The target is a tail tube protein from unclassified Caudoviricetes.

Target sequence: MTNTIKHFKCGDTEYPLAFTMNVIEKIQDKYGSYEKWGDMTDSKKQEPNIGALKFGITEMINEGIDIENENLETKREFLKAKQVGRLITELGIKRLADEVQETVIESTKNNEEEKNV

Starting antibody Fv, with the heavy chain (HC) and light chain (LC) each numbered sequentially: VH: DVQLQESGPSLVKPSQTLSLTCSVTGDSIEDGAWSWIRKFPGNRLEYMGYVYGEGGAYYNPSLKSRISITRDTSKNQYYLDLNSVTTEDTATYYCANETLEYWGQGTLVTVSA VL: DIVLTQSPATLSVTPGNSVSLSCRASQSIYNFLHWYQQKSHESPRLLIKAASTLLSGIPSRFSGSGSGTDFTLSINSVETEDFGMYFCQQSLKRHYTFGGGTKLEIK

Computed backbone of the complex, before any changes:
Amino acid sequence: MTNTIKHFKCGDTEYPLAFTMNVIEKIQDKYGSYEKWGDMTDSKKQEPNIGALKFGITEMINEGIDIENENLETKREFLKAKQVGRLITELGIKRLADEVQETVIESTKNNEEEKNV
Amino acid sequence: DVQLQESGPSLVKPSQTLSLTCSVTGDSIEDGAWSWIRKFPGNRLEYMGYVYGEGGAYYNPSLKSRISITRDTSKNQYYLDLNSVTTEDTATYYCANETLEYWGQGTLVTVSA
Amino acid sequence: DIVLTQSPATLSVTPGNSVSLSCRASQSIYNFLHWYQQKSHESPRLLIKAASTLLSGIPSRFSGSGSGTDFTLSINSVETEDFGMYFCQQSLKRHYTFGGGTKLEIK
């Protein structure tokens, strides 16, 4: 597992995505395994489950915010579920599912290396 | 509390299809990946697979194309079909939620002539 | 498949004594290892999730430890209600696998 932070924009605001062991543990606790959750959110297999996508992207954004806050004087607030719902509405389910999948694949492919940005 | 209950026949003849129902109360099956597990004589547990959407399921490769797991969210039920059974399929069958925290009572299915 | 090897296969103990049950994984599963108890004619009961997190309603005499490949379930001062089968299960891969079990029996 490596720390990969991807960024995406919605309007003028940039949001980080991180898929770390912290996120994996929360997904495992709710869905049993992150691979089961991956099945539910993979747009190539079926229409993504909105609840599962919203849960995972909320945890991934807030993990990214938490990591980046380590280097900030003024800490960025974590997103609430309602705010994430608005992001899904603005950007679309398929686009966000793809951003999430890309981040997960990158984070799990780099077994011997870590990426920090 | 989440409760799961298996139902179906306790005896199935070889070459037939084993069909079981899991009825779920206290949670919606729509937002999870819901499981079937079996326990063979001799205490060996085997994870069979899960259902997570319309046509969305994962199956243990050892069961290949013999297995089908489907769901009906309006009834909050999900189903196991195991085709072409043999006596080797005799086991206690359990349904369980996505994290395997909640299990049904289990139902013994015997495959014999 | 990730193989989980439990030892010992059978553990005989006098109530009041403490025991440890071992589960070893064929590859690192981080902390995605869960412990179940199964008594005769009952379904499995989850005791410990994520190697060390005790579920609500489970007596504090149960504890779990380990990460990576080596995991331990400990029972401090075994009570007569604790006798039965104990299984470990991994959730790192979607194809969950279970250990072969340890039978805890009265000595």

All structures and binding effects here come from computation, and none has been measured.

What happens with HC Y52->F?

The design is predicted to bind far worse. In the starting design, which is the first parent, this CDR-H2 tyrosine rests against target D39, M40 and Q46. Phenylalanine keeps the ring and drops only the hydroxyl, yet the variant has no reliable bound pose, so there are no new contacts to explain the loss.

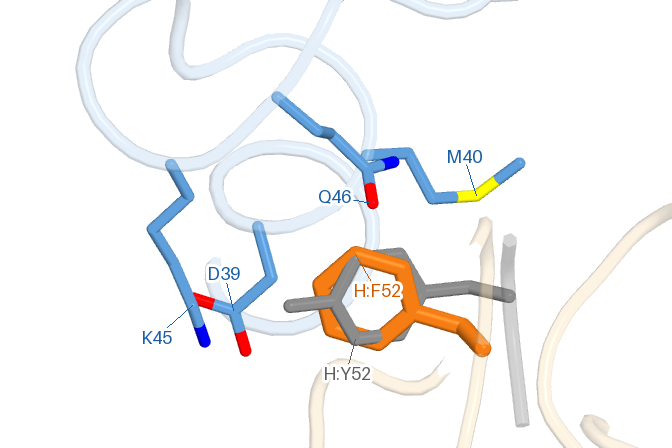
HC Y52->F beside target D39, M40, K45 and Q46, with the old side chain in gray, the new one in orange and target residues in blue. In every panel, a dashed line is a polar contact in that particular model; the text counts only contacts that most of the models share.

How do HC D31->I and LC Y96->F fare together?

They bring a large predicted loss. HC D31 only grazes target M40 and N49, while LC Y96 hydrogen-bonds to the backbone of target G32 and leans on target S33 and K36. Both edits remove a polar group, and the variant cannot be placed with confidence. This round cannot say which edit is responsible.

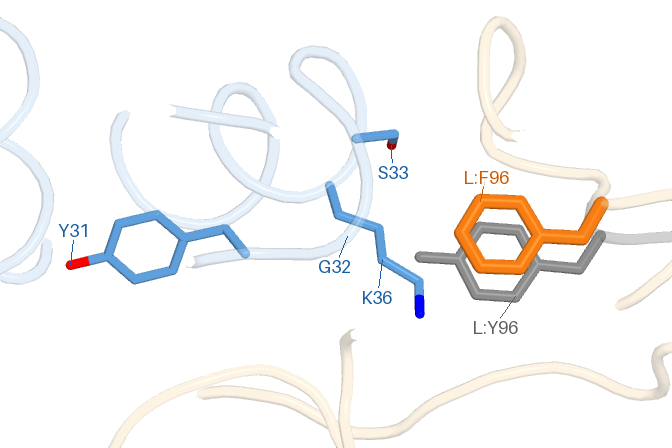
LC Y96->F with target Y31, G32, S33 and K36.

What does LC F32->W do?

Predicted binding becomes much worse. The parent's phenylalanine, in CDR-L1, lies across a helical patch formed by target M21, I24, E25 and Q28. With tryptophan, no convincing complex emerges. The larger double ring may not fit the space available against this helix.

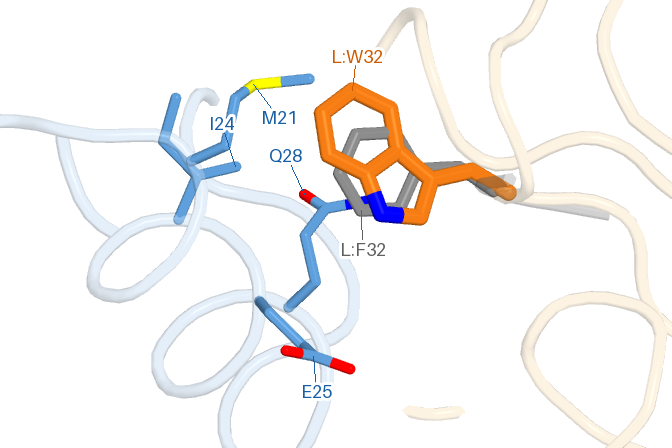
LC F32->W with target M21, I24, E25 and Q28.

And HC Y50->H?

This edit is a large predicted loss. HC Y50 presses against target K36 and hydrogen-bonds to target D39, whereas the histidine variant has no dependable pose. Histidine can also form hydrogen bonds, but it is shorter and may be unable to reach the aspartate while covering the lysine.

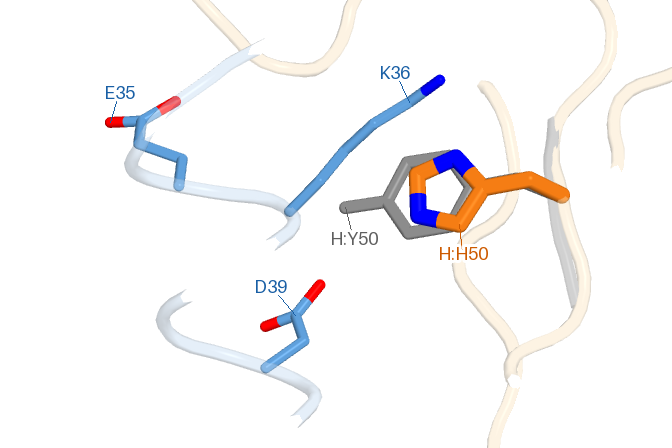
HC Y50->H, laid onto the parent's pose, with target E35, K36 and D39.

What comes of pairing HC Y52->V with LC S91->D?

The pair is predicted to bind far worse. Valine removes the ring that meets target D39, M40 and Q46. Aspartate puts a charge where LC S91 hydrogen-bonds to target Q28, through both backbone and side chain, and to the backbone of target G32. Either change could be costly, but the variant's placement is uncertain and the two effects cannot be separated.

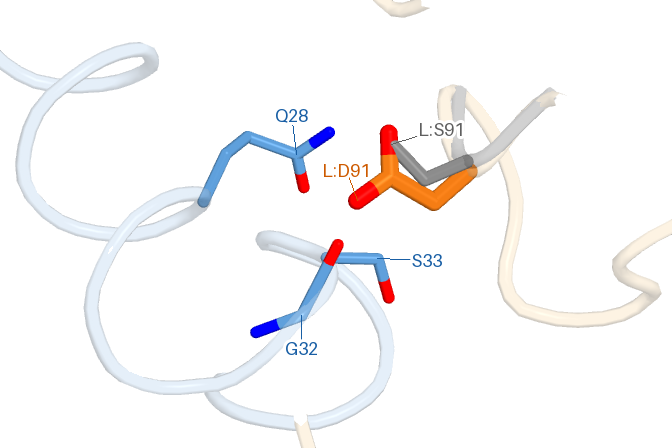
LC S91->D, laid onto the parent's pose, with target Q28, G32 and S33.

What is the effect of HC G55->D?

The design is predicted to bind better and becomes the new parent. Neither glycine nor aspartate at this CDR-H2 position keeps a steady contact with the target. On the other chain, however, LC K93 gains a salt bridge to target E35. The edit may act indirectly, through loop shape or overall charge, but its own contacts do not explain the gain.

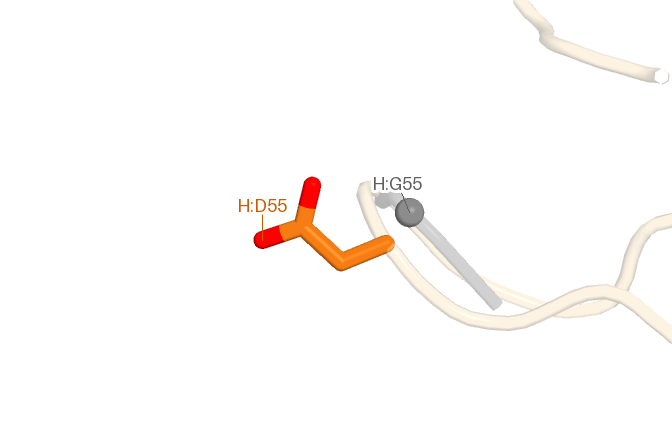
HC G55->D, with no target residue near enough to be drawn.

How does the design respond to LC F32->L?

There is a predicted loss, and the edit is dropped. Leucine still touches target M21, I24 and Q28, but gives up phenylalanine's contact with target E25. LC S91 loses its backbone hydrogen bond to target Q28 and its bond to target G32, and HC E30 loses one to target N49. New contacts, from LC Y30 to target M1 and LC H34 to target Q28, apparently do not compensate. A flat ring probably seats the helix better than a branched side chain does.

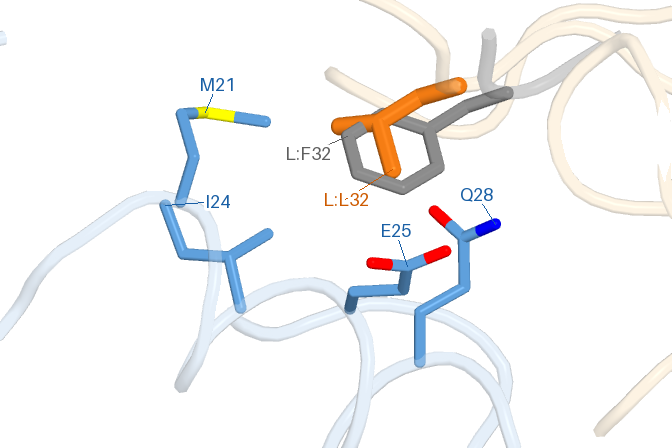
LC F32->L with target M21, I24, E25 and Q28.

What if the edit is LC R94->E?

The variant is predicted to bind much worse. The CDR-L3 arginine forms salt bridges with target E35 and D39, and also meets that glutamate through packing and a backbone hydrogen bond. After the edit, no trustworthy pose is found. Glutamate might suit the nearby target K45, but repulsion from the two acidic residues probably outweighs that.

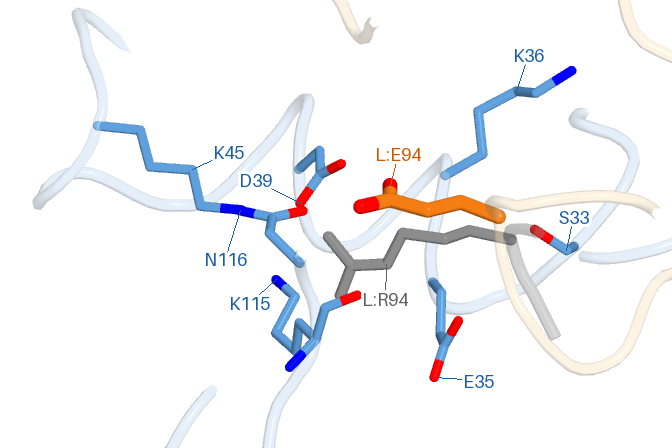
LC R94->E with target S33, E35, K36, D39, K45, K115 and N116.

Where does LC Y30->E lead?

It leads to a large predicted loss. The tyrosine sits against target M21, and the glutamate variant has no well-defined binding position. Methionine's nonpolar, sulfur-containing side chain pairs well with aromatic rings, so a carboxylate is likely a poor substitute.

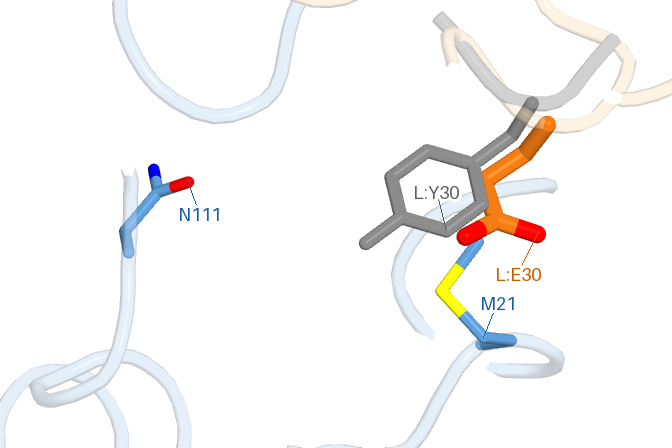
LC Y30->E with target M21 and N111.

How does HC Y50->W compare with the parent?

Its predicted binding is far worse. In this parent, the tyrosine lies against target K36 and D39 and hydrogen-bonds to the latter. Tryptophan adds bulk, lacks the hydroxyl and yields no reliable complex. Together with the histidine round, this suggests that tyrosine's particular shape and reach matter here.

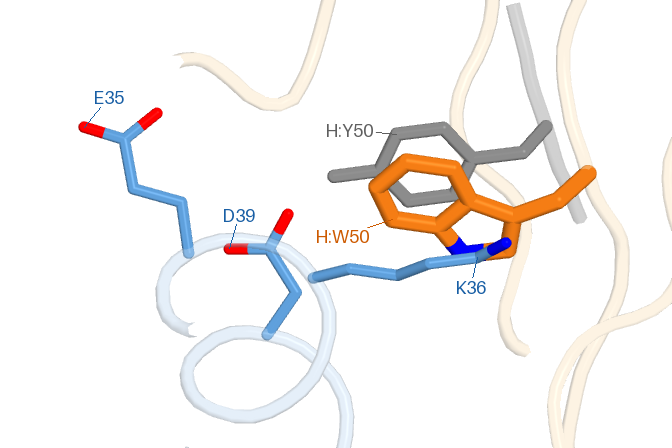
HC Y50->W with target E35, K36 and D39.

What follows from HC G56->E?

A large predicted loss follows. Glycine only brushes target Q46, whereas glutamate lies against target K45 and forms a salt bridge with it, and LC R94 is no longer close to that lysine's like charge. But HC Y52 loses its packing against target Q46, and HC E30 loses its backbone hydrogen bond to target N49. The added side chain seems to win its charge pair by disturbing the surrounding fit.

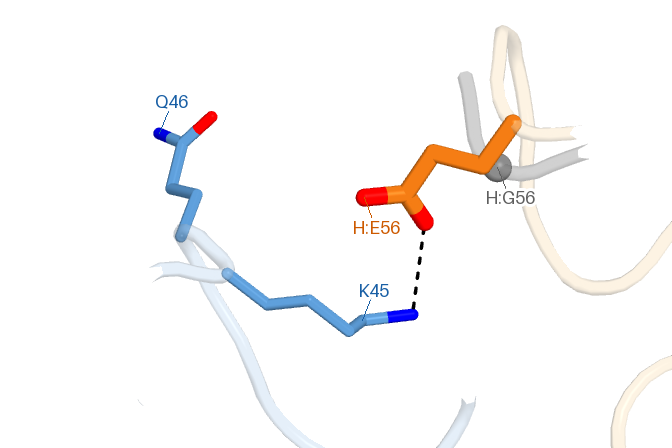
HC G56->E with target K45 and Q46.

What about HC E98->P?

This round gives a predicted gain, and the proline joins HC D55 in the parent. The CDR-H3 glutamate packs against target Y31 and makes a backbone hydrogen bond to target K36. Proline keeps that bond, though not the packing in this model, and LC R94 loses its salt bridge to target E35. The contacts alone therefore do not explain the result. Proline may stiffen the loop in a useful shape, or it may help to remove a charge that had no salt-bridge partner on the target.

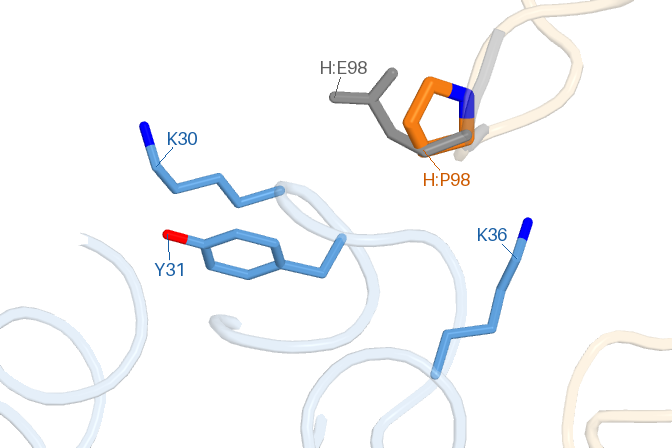
HC E98->P with target K30, Y31 and K36.

What do LC K93->R and LC Y96->A do in combination?

The combination is predicted to bind better, and both edits are carried forward. In the parent, LC K93 only skims target E35, while arginine packs against and forms salt bridges with both target E35 and E113. Alanine gives up the tyrosine's hydrogen bond to target G32 and its packing against target S33 and K36. Hydrogen bonds also disappear from HC A33 and S35 to target K36, and from LC N31 to target E25. Arginine's broad charged group suits two glutamates, but this round cannot assign the gain to either edit.

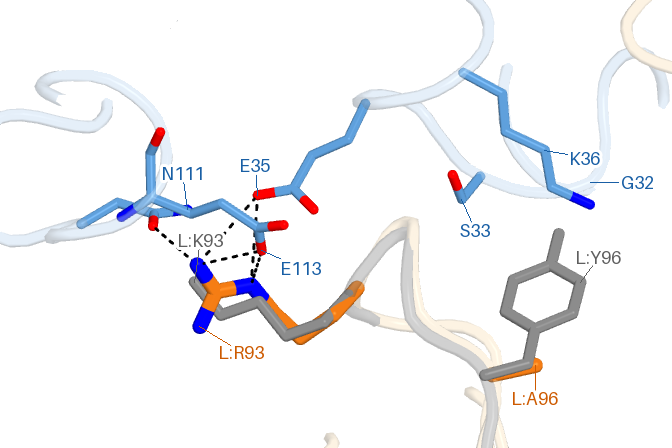
LC K93->R and LC Y96->A with target G32, S33, E35, K36, N111 and E113.

What happens when HC Y50->W comes with LC F32->N?

The result is a large predicted loss, so the parent stands. Tryptophan rests on target K36 and D39 but lacks tyrosine's hydrogen bond to the aspartate. Asparagine trades phenylalanine's broad helix contact for a hydrogen bond to target Q28, while LC Y30 leaves target M21 and LC S91 loses its bonds to target Q28. Added contacts from HC A33 to target K36, and from HC Y52 and LC R94 to target D39, do not appear to offset this. Earlier rounds at both positions suggest that either edit could contribute.

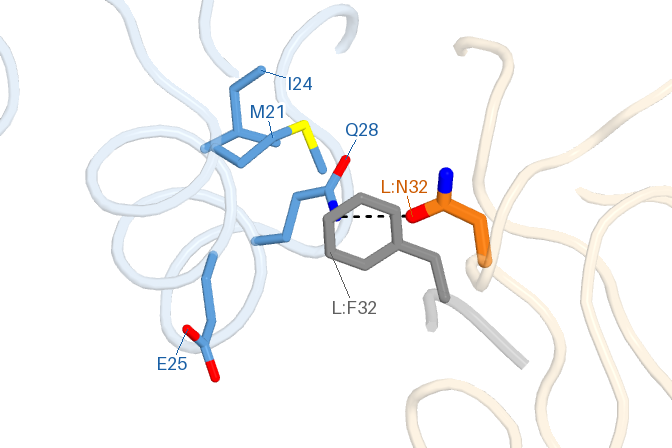
LC F32->N with target M21, I24, E25 and Q28.

How does LC R93->S turn out?

Predicted binding is about the same, and the parent keeps its arginine. Serine gives up the packing and salt bridges with target E35 and E113 and has only marginal contact with target S33 and E35. Those bridges therefore seem to add little, perhaps because water competes for surface charges. The earlier paired gain may owe more to LC Y96->A, although that edit is not tested alone.

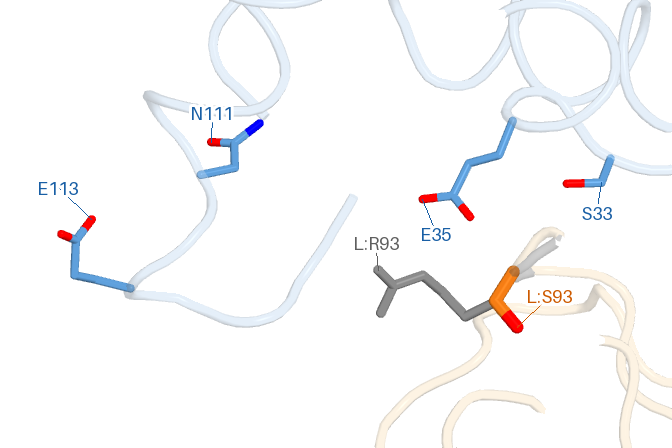
LC R93->S with target S33, E35, N111 and E113.

What results from HC Y52->F together with HC T99->V?

Predicted binding is essentially unchanged, and neither edit is kept. Phenylalanine retains tyrosine's contacts with target D39, M40 and Q46, and adds packing against target K45 and a backbone hydrogen bond to target Q46. Valine settles against target K30 and G32, where threonine only grazes the stretch from Q28 to G32. Since HC Y52->F alone is a large predicted loss in the starting design, its effect seems to depend on context, whether the accumulated edits or the accompanying valine.

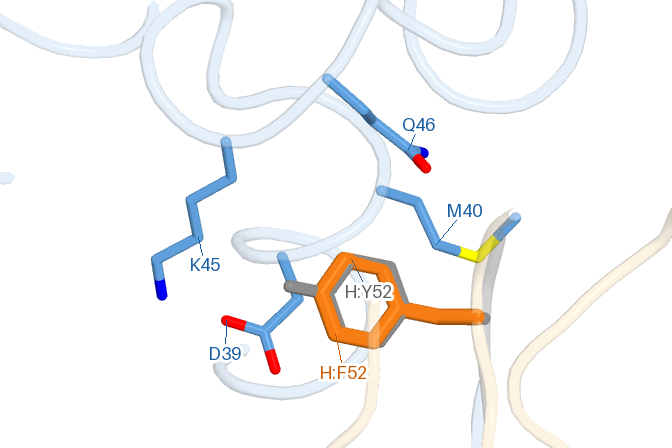
HC Y52->F with target D39, M40, K45 and Q46.

Which design comes out best?

It is the one carrying HC G55->D, HC E98->P, LC K93->R and LC Y96->A. It is predicted to bind far better than the start, with a confidently modelled interface in which HC P98 does pack against target Y31.

Its sequence is: VH: DVQLQESGPSLVKPSQTLSLTCSVTGDSIEDGAWSWIRKFPGNRLEYMGYVYGEDGAYYNPSLKSRISITRDTSKNQYYLDLNSVTTEDTATYYCANPTLEYWGQGTLVTVSA VL: DIVLTQSPATLSVTPGNSVSLSCRASQSIYNFLHWYQQKSHESPRLLIKAASTLLSGIPSRFSGSGSGTDFTLSINSVETEDFGMYFCQQSLRRHATFGGGTKLEIK

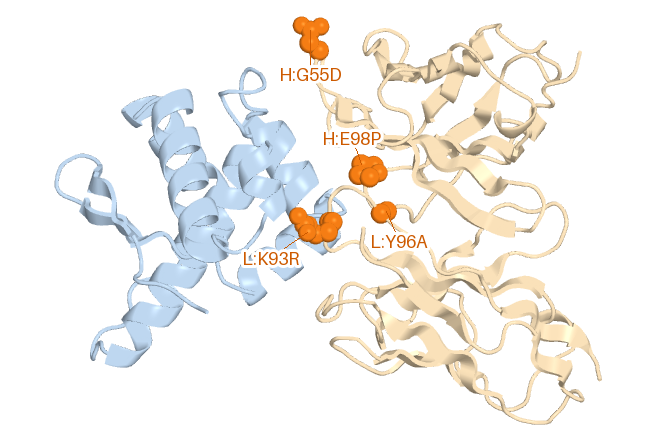
The whole final complex, with the target in pale blue, the binder in pale orange and the side chains that differ from the start as orange spheres.

So what does this target want from a binder?

The predictions favor aromatic side chains of the right size against its helices: phenylalanine at LC 32 across target M21, I24, E25 and Q28, tyrosine at LC 30 on target M21, and tyrosine at HC 50 for target K36 and D39. They also favor a ring at HC 52 beside target D39, M40 and Q46, where tyrosine is the safer choice.

Among polar positions, they favor arginine at LC 94 facing target E35 and D39. The best model also retains hydrogen bonds from LC S91 to target Q28 and from HC Y47 to target K36, plus a salt bridge from LC K49 to target D29. Predicted gains come with aspartate at HC 55, proline at HC 98, and alanine at LC 96 alongside arginine at LC 93, where serine does about as well.

The predictions argue against resizing the rings at LC 32 and HC 50, and against glutamate at LC 30, LC 94 or HC 56. Overall, they favor preserving the aromatic fit over adding salt bridges around it.